Our target is the halobacterial output domain-containing protein from Haladaptatus.

Target sequence, possibly a single domain: MENTSSSRPGPSIRTTRPDTESITTAVVTAVTEANGTEPATPLYEVIDPDALEDLYQHGSPTVSFEYIGFHVTIDSDRTVSVADVDS

Starting nanobody, numbered sequentially: EVQLVESGGGVVQPGGSLRLSCAASGFTLSDSNMYWYRQAAGIERELIASIFPGGIIIYVDSVKGRFTISRDNSENTMYLQMNSLRAEDTGLYYCARDPGKKLRLRPRLDYWGQGTLVTVSS

Co-folded model of the target and the binder:
Amino acid sequence: MENTSSSRPGPSIRTTRPDTESITTAVVTAVTEANGTEPATPLYEVIDPDALEDLYQHGSPTVSFEYIGFHVTIDSDRTVSVADVDS
Amino acid sequence: EVQLVESGGGVVQPGGSLRLSCAASGFTLSDSNMYWYRQAAGIERELIASIFPGGIIIYVDSVKGRFTISRDNSENTMYLQMNSLRAEDTGLYYCARDPGKKLRLRPRLDYWGQGTLVTVSS
């Protein structure tokens, strides 16, 4: 397995709590940390944020998707992990 | 005509593995929201995993880390790799299509396969 180091911020890990932060906010924050700046492409162009919130209100799924060159995974405990897809 | 055909079900011991296939015809599988559902005796069909055109993948908690959804666009086929199978995974497994491209809490599934039976027993 080849290891490729990121030339910018490394993976971001953020656990959201239902009473302090929405899952949508946690995703954008984690990606912003990994990207170094707030993304120009809004999250709703990639995934429906209301649907994402509803999924976590009604269950504990694992969701993964790509967003602005990052692989984003939201775990069943609402931990958001962000890793660079390329580079 | 749209058709979905599941295969790969069978009898397996707990801890075993199975790979289910959902062969699609009449549409391009990668352009649709695709779902795996299962139905155990006495229970309504439940969503277990889904894959969307943008590469968005969803797993319910009960199968996380054990099941892997994927697709092969050249064969127009979706797969469900099931590892570490448990007795509670026993049921009839269906693939289904929602022609919309947006993630939905309650998808409007317009086509279903006939199902493939998975039995996990010692």

Every structure and outcome here comes from computation, not experiment.

## Trial 1: Position 58

We begin with Ile58Phe in the binder's CDR2 loop. Judged against the starting design, our first parent, its predicted hold is looser. The isoleucine rests against target Val63, whereas the phenylalanine variant cannot be placed reliably. Perhaps the ring is too bulky, and we keep isoleucine.

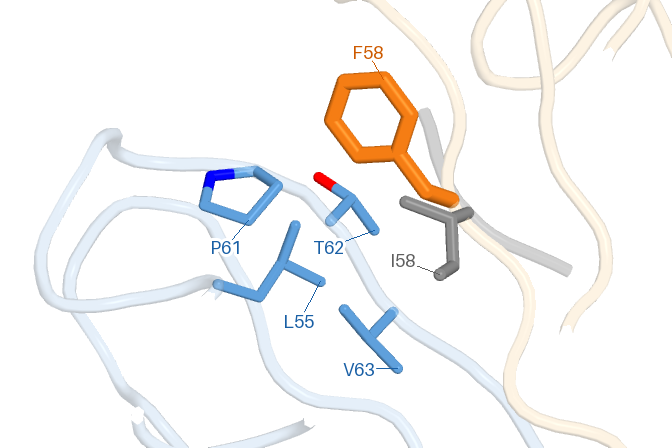
Ile58Phe, with the old side chain gray, the new one orange, and target Leu55, Pro61, Thr62 and Val63 blue. In every panel, a dashed line is a polar contact in that particular model; only those that persist from model to model count as bonds in the text.

## Trial 2: Position 105

If we introduce Leu105Tyr in CDR3, predicted binding improves. Leucine lies against target Leu55, while tyrosine meets target His58, possibly because the two rings pack well together. Binder Asp61 also gains packing against target Ser76. This variant becomes the parent.

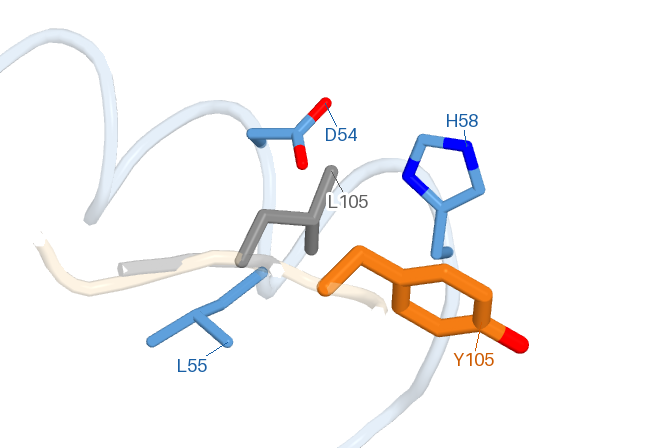
Leu105Tyr beside target Asp54, Leu55 and His58.

## Trial 3: Positions 102 and 104

For modelled binding, Lys102Arg+Arg104Phe in CDR3 is very detrimental. In the parent, Lys102 only grazes target Asp48, and Arg104 grazes target Leu55. The variant has no dependable pose, a loss that such faint contacts don't explain. We keep neither swap.

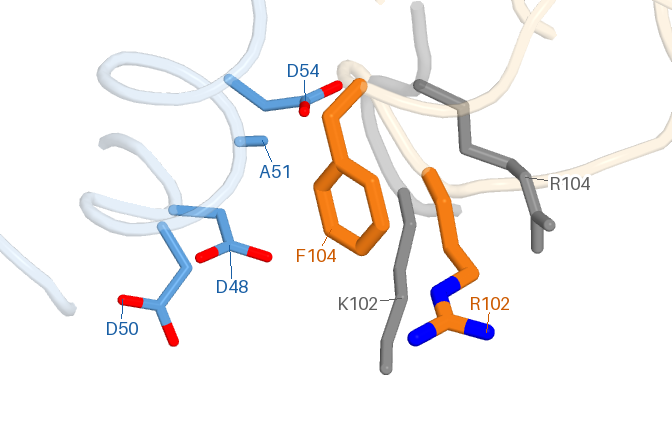
Lys102Arg+Arg104Phe near target Asp48, Asp50, Ala51 and Asp54.

## Trial 4: Positions 57 and 58

With Ile57Leu+Ile58Leu in CDR2, the predicted hold is firmer than the parent's. Binder residue 57 keeps its backbone hydrogen bond to target Ser64. Binder residue 58, by now touching target Leu55 and Val63, also reaches Pro61.

Elsewhere, binder Tyr105 gains target Gly59 and Pro61, and binder Lys64 shifts its packing from target Asp75 to Thr62. Leucine branches farther from the backbone and may fit better, though we can't credit either swap alone. Both go forward.

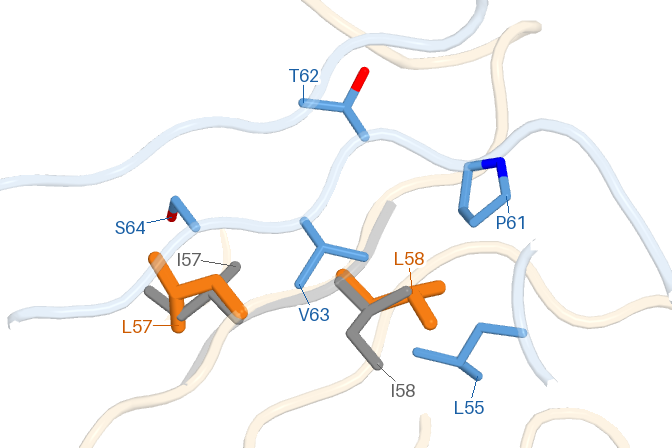
Ile57Leu+Ile58Leu with target Leu55, Pro61, Thr62, Val63 and Ser64.

## Trial 5: Positions 57 and 103

Introduce Leu57Phe+Leu103Lys, spanning CDR2 and CDR3, and computed binding is severely impaired. The parent's Leu57 bonds to the backbone of target Ser64, and its Leu103 sits against target Ile47 and Ala51. No convincing complex emerges after the swaps. A charge on that nonpolar patch is a plausible cause, but phenylalanine may contribute. The parent stays.

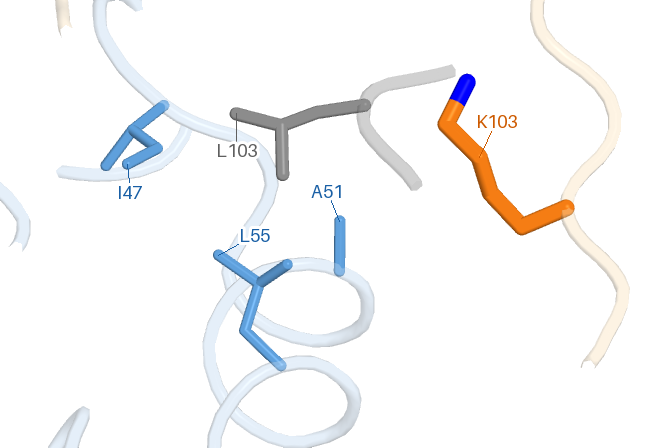
Leu103Lys, overlaid on the parent's pose, with target Ile47, Ala51 and Leu55.

## Trial 6: Position 58

The CDR2 swap Leu58His is strongly detrimental to predicted binding. Leucine nestles among target Leu55, Pro61 and Val63, and with histidine the binder's placement becomes uncertain. As phenylalanine suggested, this nonpolar spot may suit an aliphatic chain better than a ring. We retain leucine.

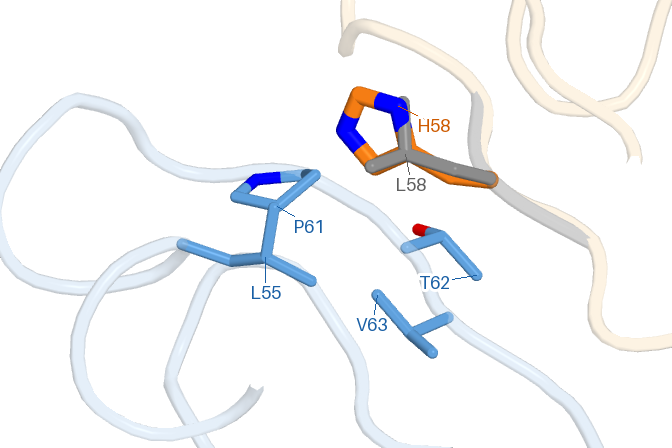
Leu58His, superimposed on the parent's pose, with target Leu55, Pro61, Thr62 and Val63.

## Trial 7: Position 56

Compared with the parent, the CDR2 variant Ile56Tyr has a far looser predicted grip. Isoleucine makes hydrophobic contact with target Ile47 and Phe65, while tyrosine yields no trustworthy arrangement. Its large, hydroxyl-bearing ring probably fits poorly, so isoleucine remains.

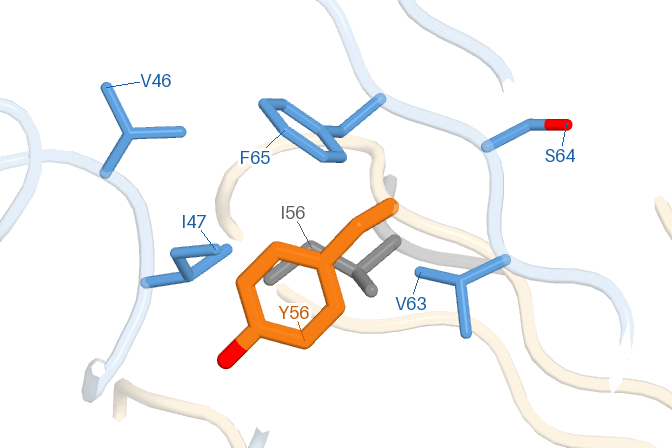
Ile56Tyr among target Val46, Ile47, Val63, Ser64 and Phe65.

## Trial 8: Position 106

If Arg106Ile goes into CDR3, the computed verdict for binding is improvement. Both side chains lean on target His58, so the contacts don't explain the gain. A compact, uncharged group may simply sit there more comfortably. Ile106 joins the parent.

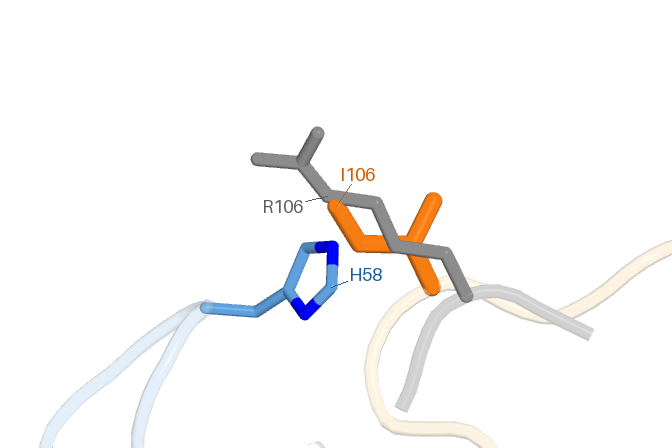
Arg106Ile next to target His58.

## Trial 9: Position 32

For predicted binding, Ser32Asn in CDR1 is essentially neutral. Neither serine nor asparagine makes lasting contact with the target, which probably explains the indifference. We stay with serine.

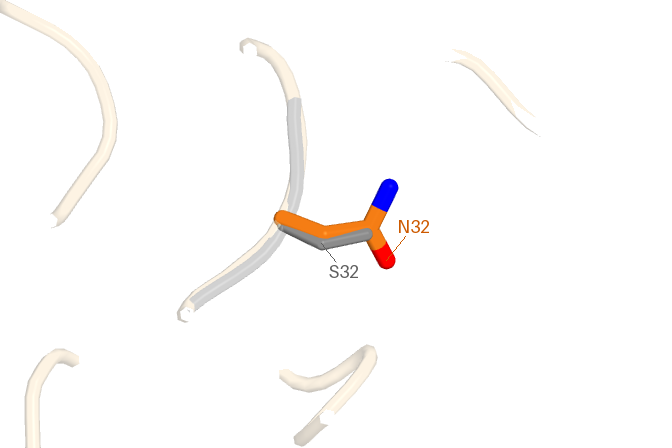
Ser32Asn, with no target residue near enough to draw.

## Trial 10: Positions 59 and 105

Against the parent, Tyr59Gln+Tyr105Leu has a much looser modelled hold. In CDR2, glutamine preserves the backbone hydrogen bond to target Thr62. In CDR3, tyrosine spans target Leu55, His58, Gly59 and Pro61, but leucine reaches only Leu55.

Packing also disappears between binder Lys64 and target Thr62, and between binder Ile106 and target His58. Together with trial 2, this points toward the loss of Tyr105, without clearing glutamine. Both tyrosines stay.

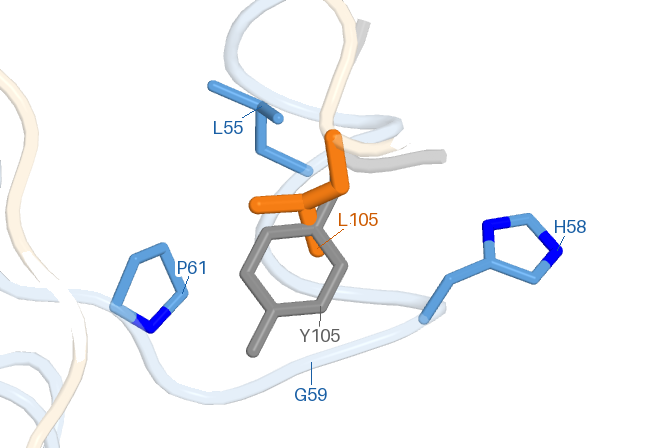
Tyr105Leu with target Leu55, His58, Gly59 and Pro61.

## Trial 11: Positions 57 and 106

If we make Leu57Glu+Ile106Gly, binding is expected to suffer greatly. The parent's Leu57 pairs with the backbone of target Ser64, and its Ile106 touches target His58. The variant finds no reliable position. Glutamate adds charge facing an acidic target, while glycine removes a side chain and may loosen CDR3. Either could matter, and we take neither.

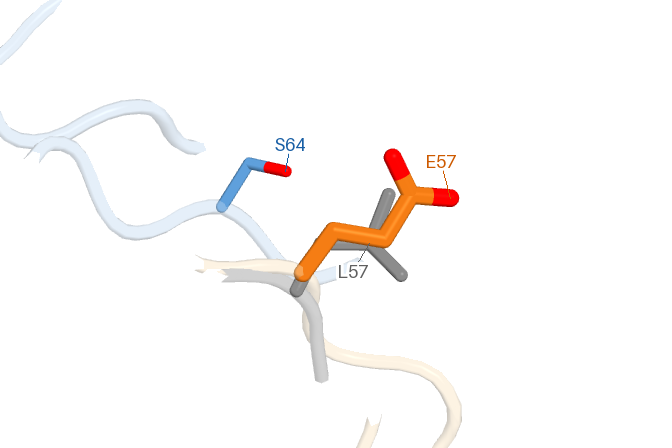
Leu57Glu, laid over the parent's pose, beside target Ser64.

## Trial 12: Position 108

Arg108Asp in CDR3 is about neutral for computed binding. Neither residue engages the target consistently, which is presumably why even a charge reversal is tolerated. The parent is unchanged.

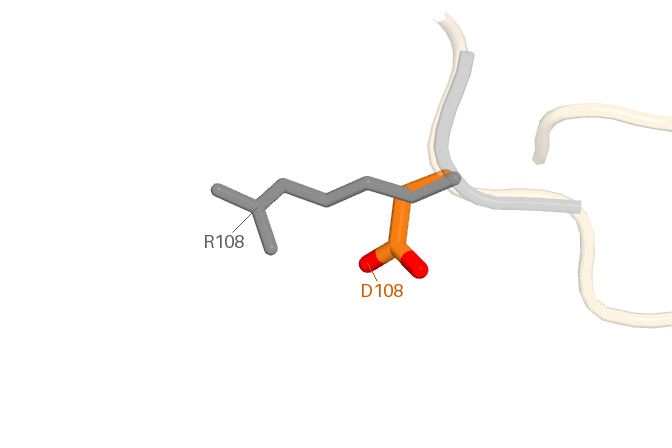
Arg108Asp, with no target residue within drawing distance.

## Trial 13: Position 56

With Ile56Asn in CDR2, the predicted hold is far weaker than the parent's. Isoleucine's packing on target Ile47 and Phe65 gives way to an uncertain pose. Since both a small amide and a large ring fare badly, shape and hydrophobicity probably both count. We keep isoleucine.

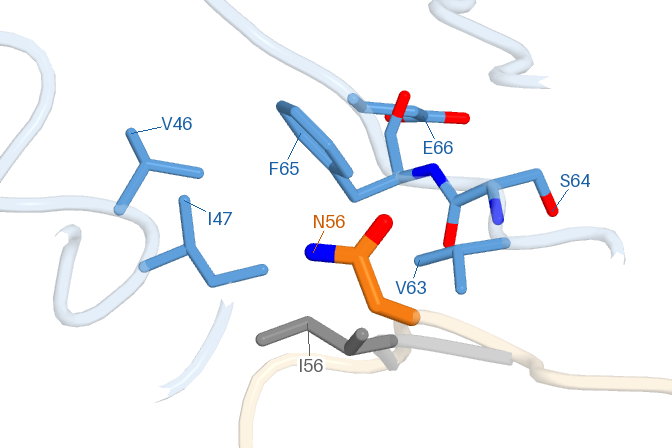
Ile56Asn, placed on the parent's pose, near target Val46, Ile47, Val63 and Phe65.

## Trial 14: Position 103

Put Leu103Glu into CDR3, and the prediction is a large impairment of binding. Leucine covers target Ile47 and Ala51, whereas glutamate leaves no credible complex. This single swap supports our suspicion from trial 5 that the patch disfavors charge. Leucine stays.

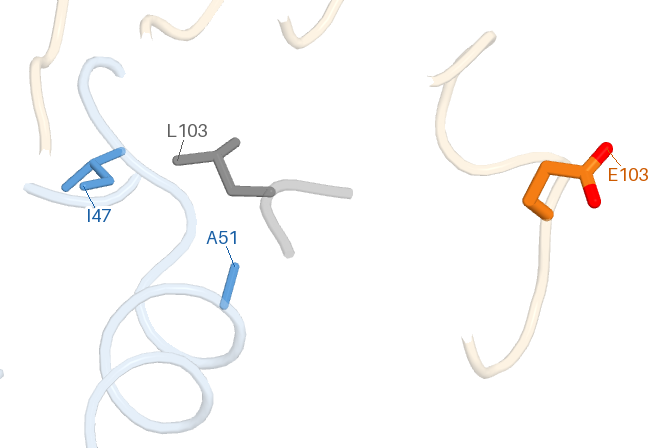
Leu103Glu, overlaid on the parent's pose, with target Ile47 and Ala51.

## Trial 15: Positions 58 and 102

For modelled binding, Leu58Tyr+Lys102His is highly detrimental. The parent's Leu58 contacts target Leu55, Pro61 and Val63, and its Lys102 now rests on target Ala51. The variant's placement is unresolved. Another ring at binder position 58 fits the earlier pattern, although we can't separate the swaps. We discard both.

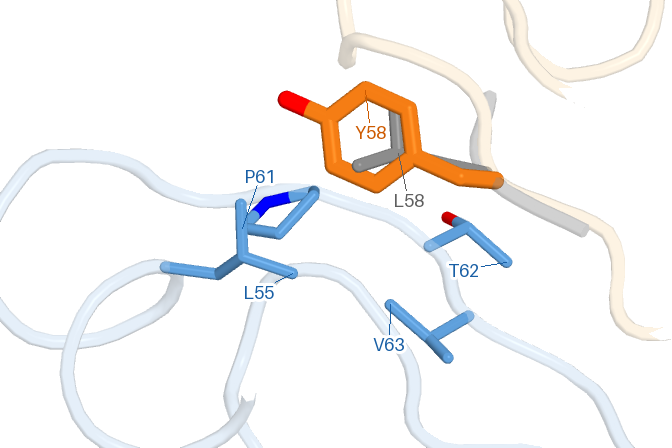
Leu58Tyr among target Leu55, Pro61, Thr62 and Val63.

## Trial 16: Positions 104 and 106

Judged against the parent, Arg104Asn+Ile106Val in CDR3 has a looser predicted hold. Binder residue 104 just brushes target Leu55 either way. Valine, however, only skims target His58, where isoleucine packs. The shorter chain may be responsible, but it isn't tested alone. Neither swap is kept.

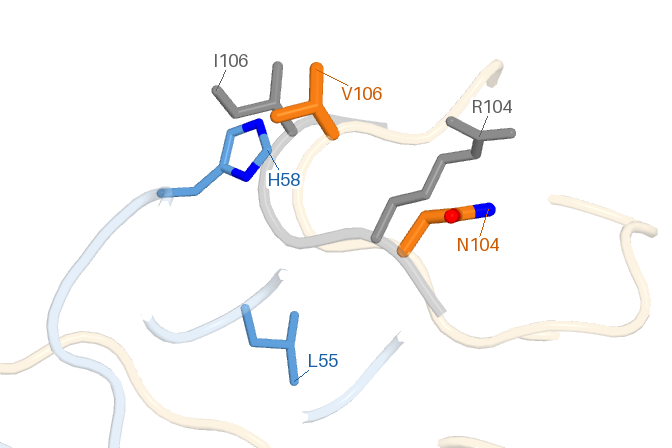
Arg104Asn+Ile106Val beside target Leu55 and His58.

## What the predictions favor

The best design carries Ile57Leu+Ile58Leu+Leu105Tyr+Arg106Ile. It is predicted to bind far better than the start, with a confidently modelled interface.

Its sequence: EVQLVESGGGVVQPGGSLRLSCAASGFTLSDSNMYWYRQAAGIERELIASIFPGGILLYVDSVKGRFTISRDNSENTMYLQMNSLRAEDTGLYYCARDPGKKLRYIPRLDYWGQGTLVTVSS

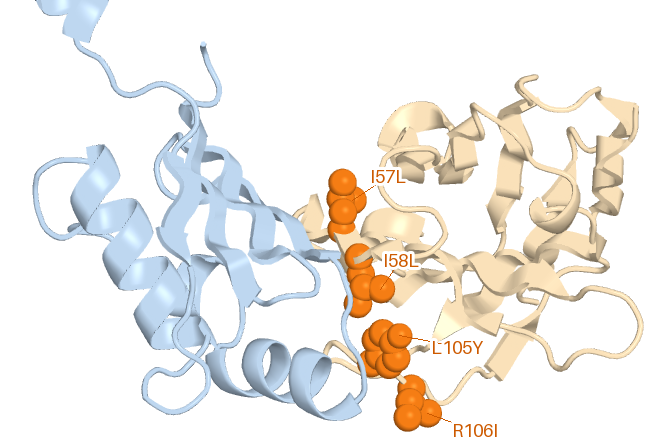
The final complex, with the target pale blue, the binder pale orange and the changed side chains as orange spheres.

So what does this target want? The predictions favor aliphatic side chains on its nonpolar surface: binder Ile56 on target Ile47 and Phe65, binder Leu58 on target Leu55, Pro61 and Val63, and binder Leu103 on target Ile47 and Ala51. Around target His58, they favor the binder's broad Tyr105 ring and its nonpolar Ile106.

Binder Leu57 and Tyr59 pair backbone to backbone with target Ser64 and Thr62, though their side-chain preferences are never isolated. In the binder's framework, Asp61 hydrogen-bonds to target Ser76, and Lys64 forms a salt bridge with target Asp75.

The predictions argue against rings at binder position 58, bulky or polar replacements at 56, charge at 103 and, more tentatively, anything smaller than isoleucine at 106.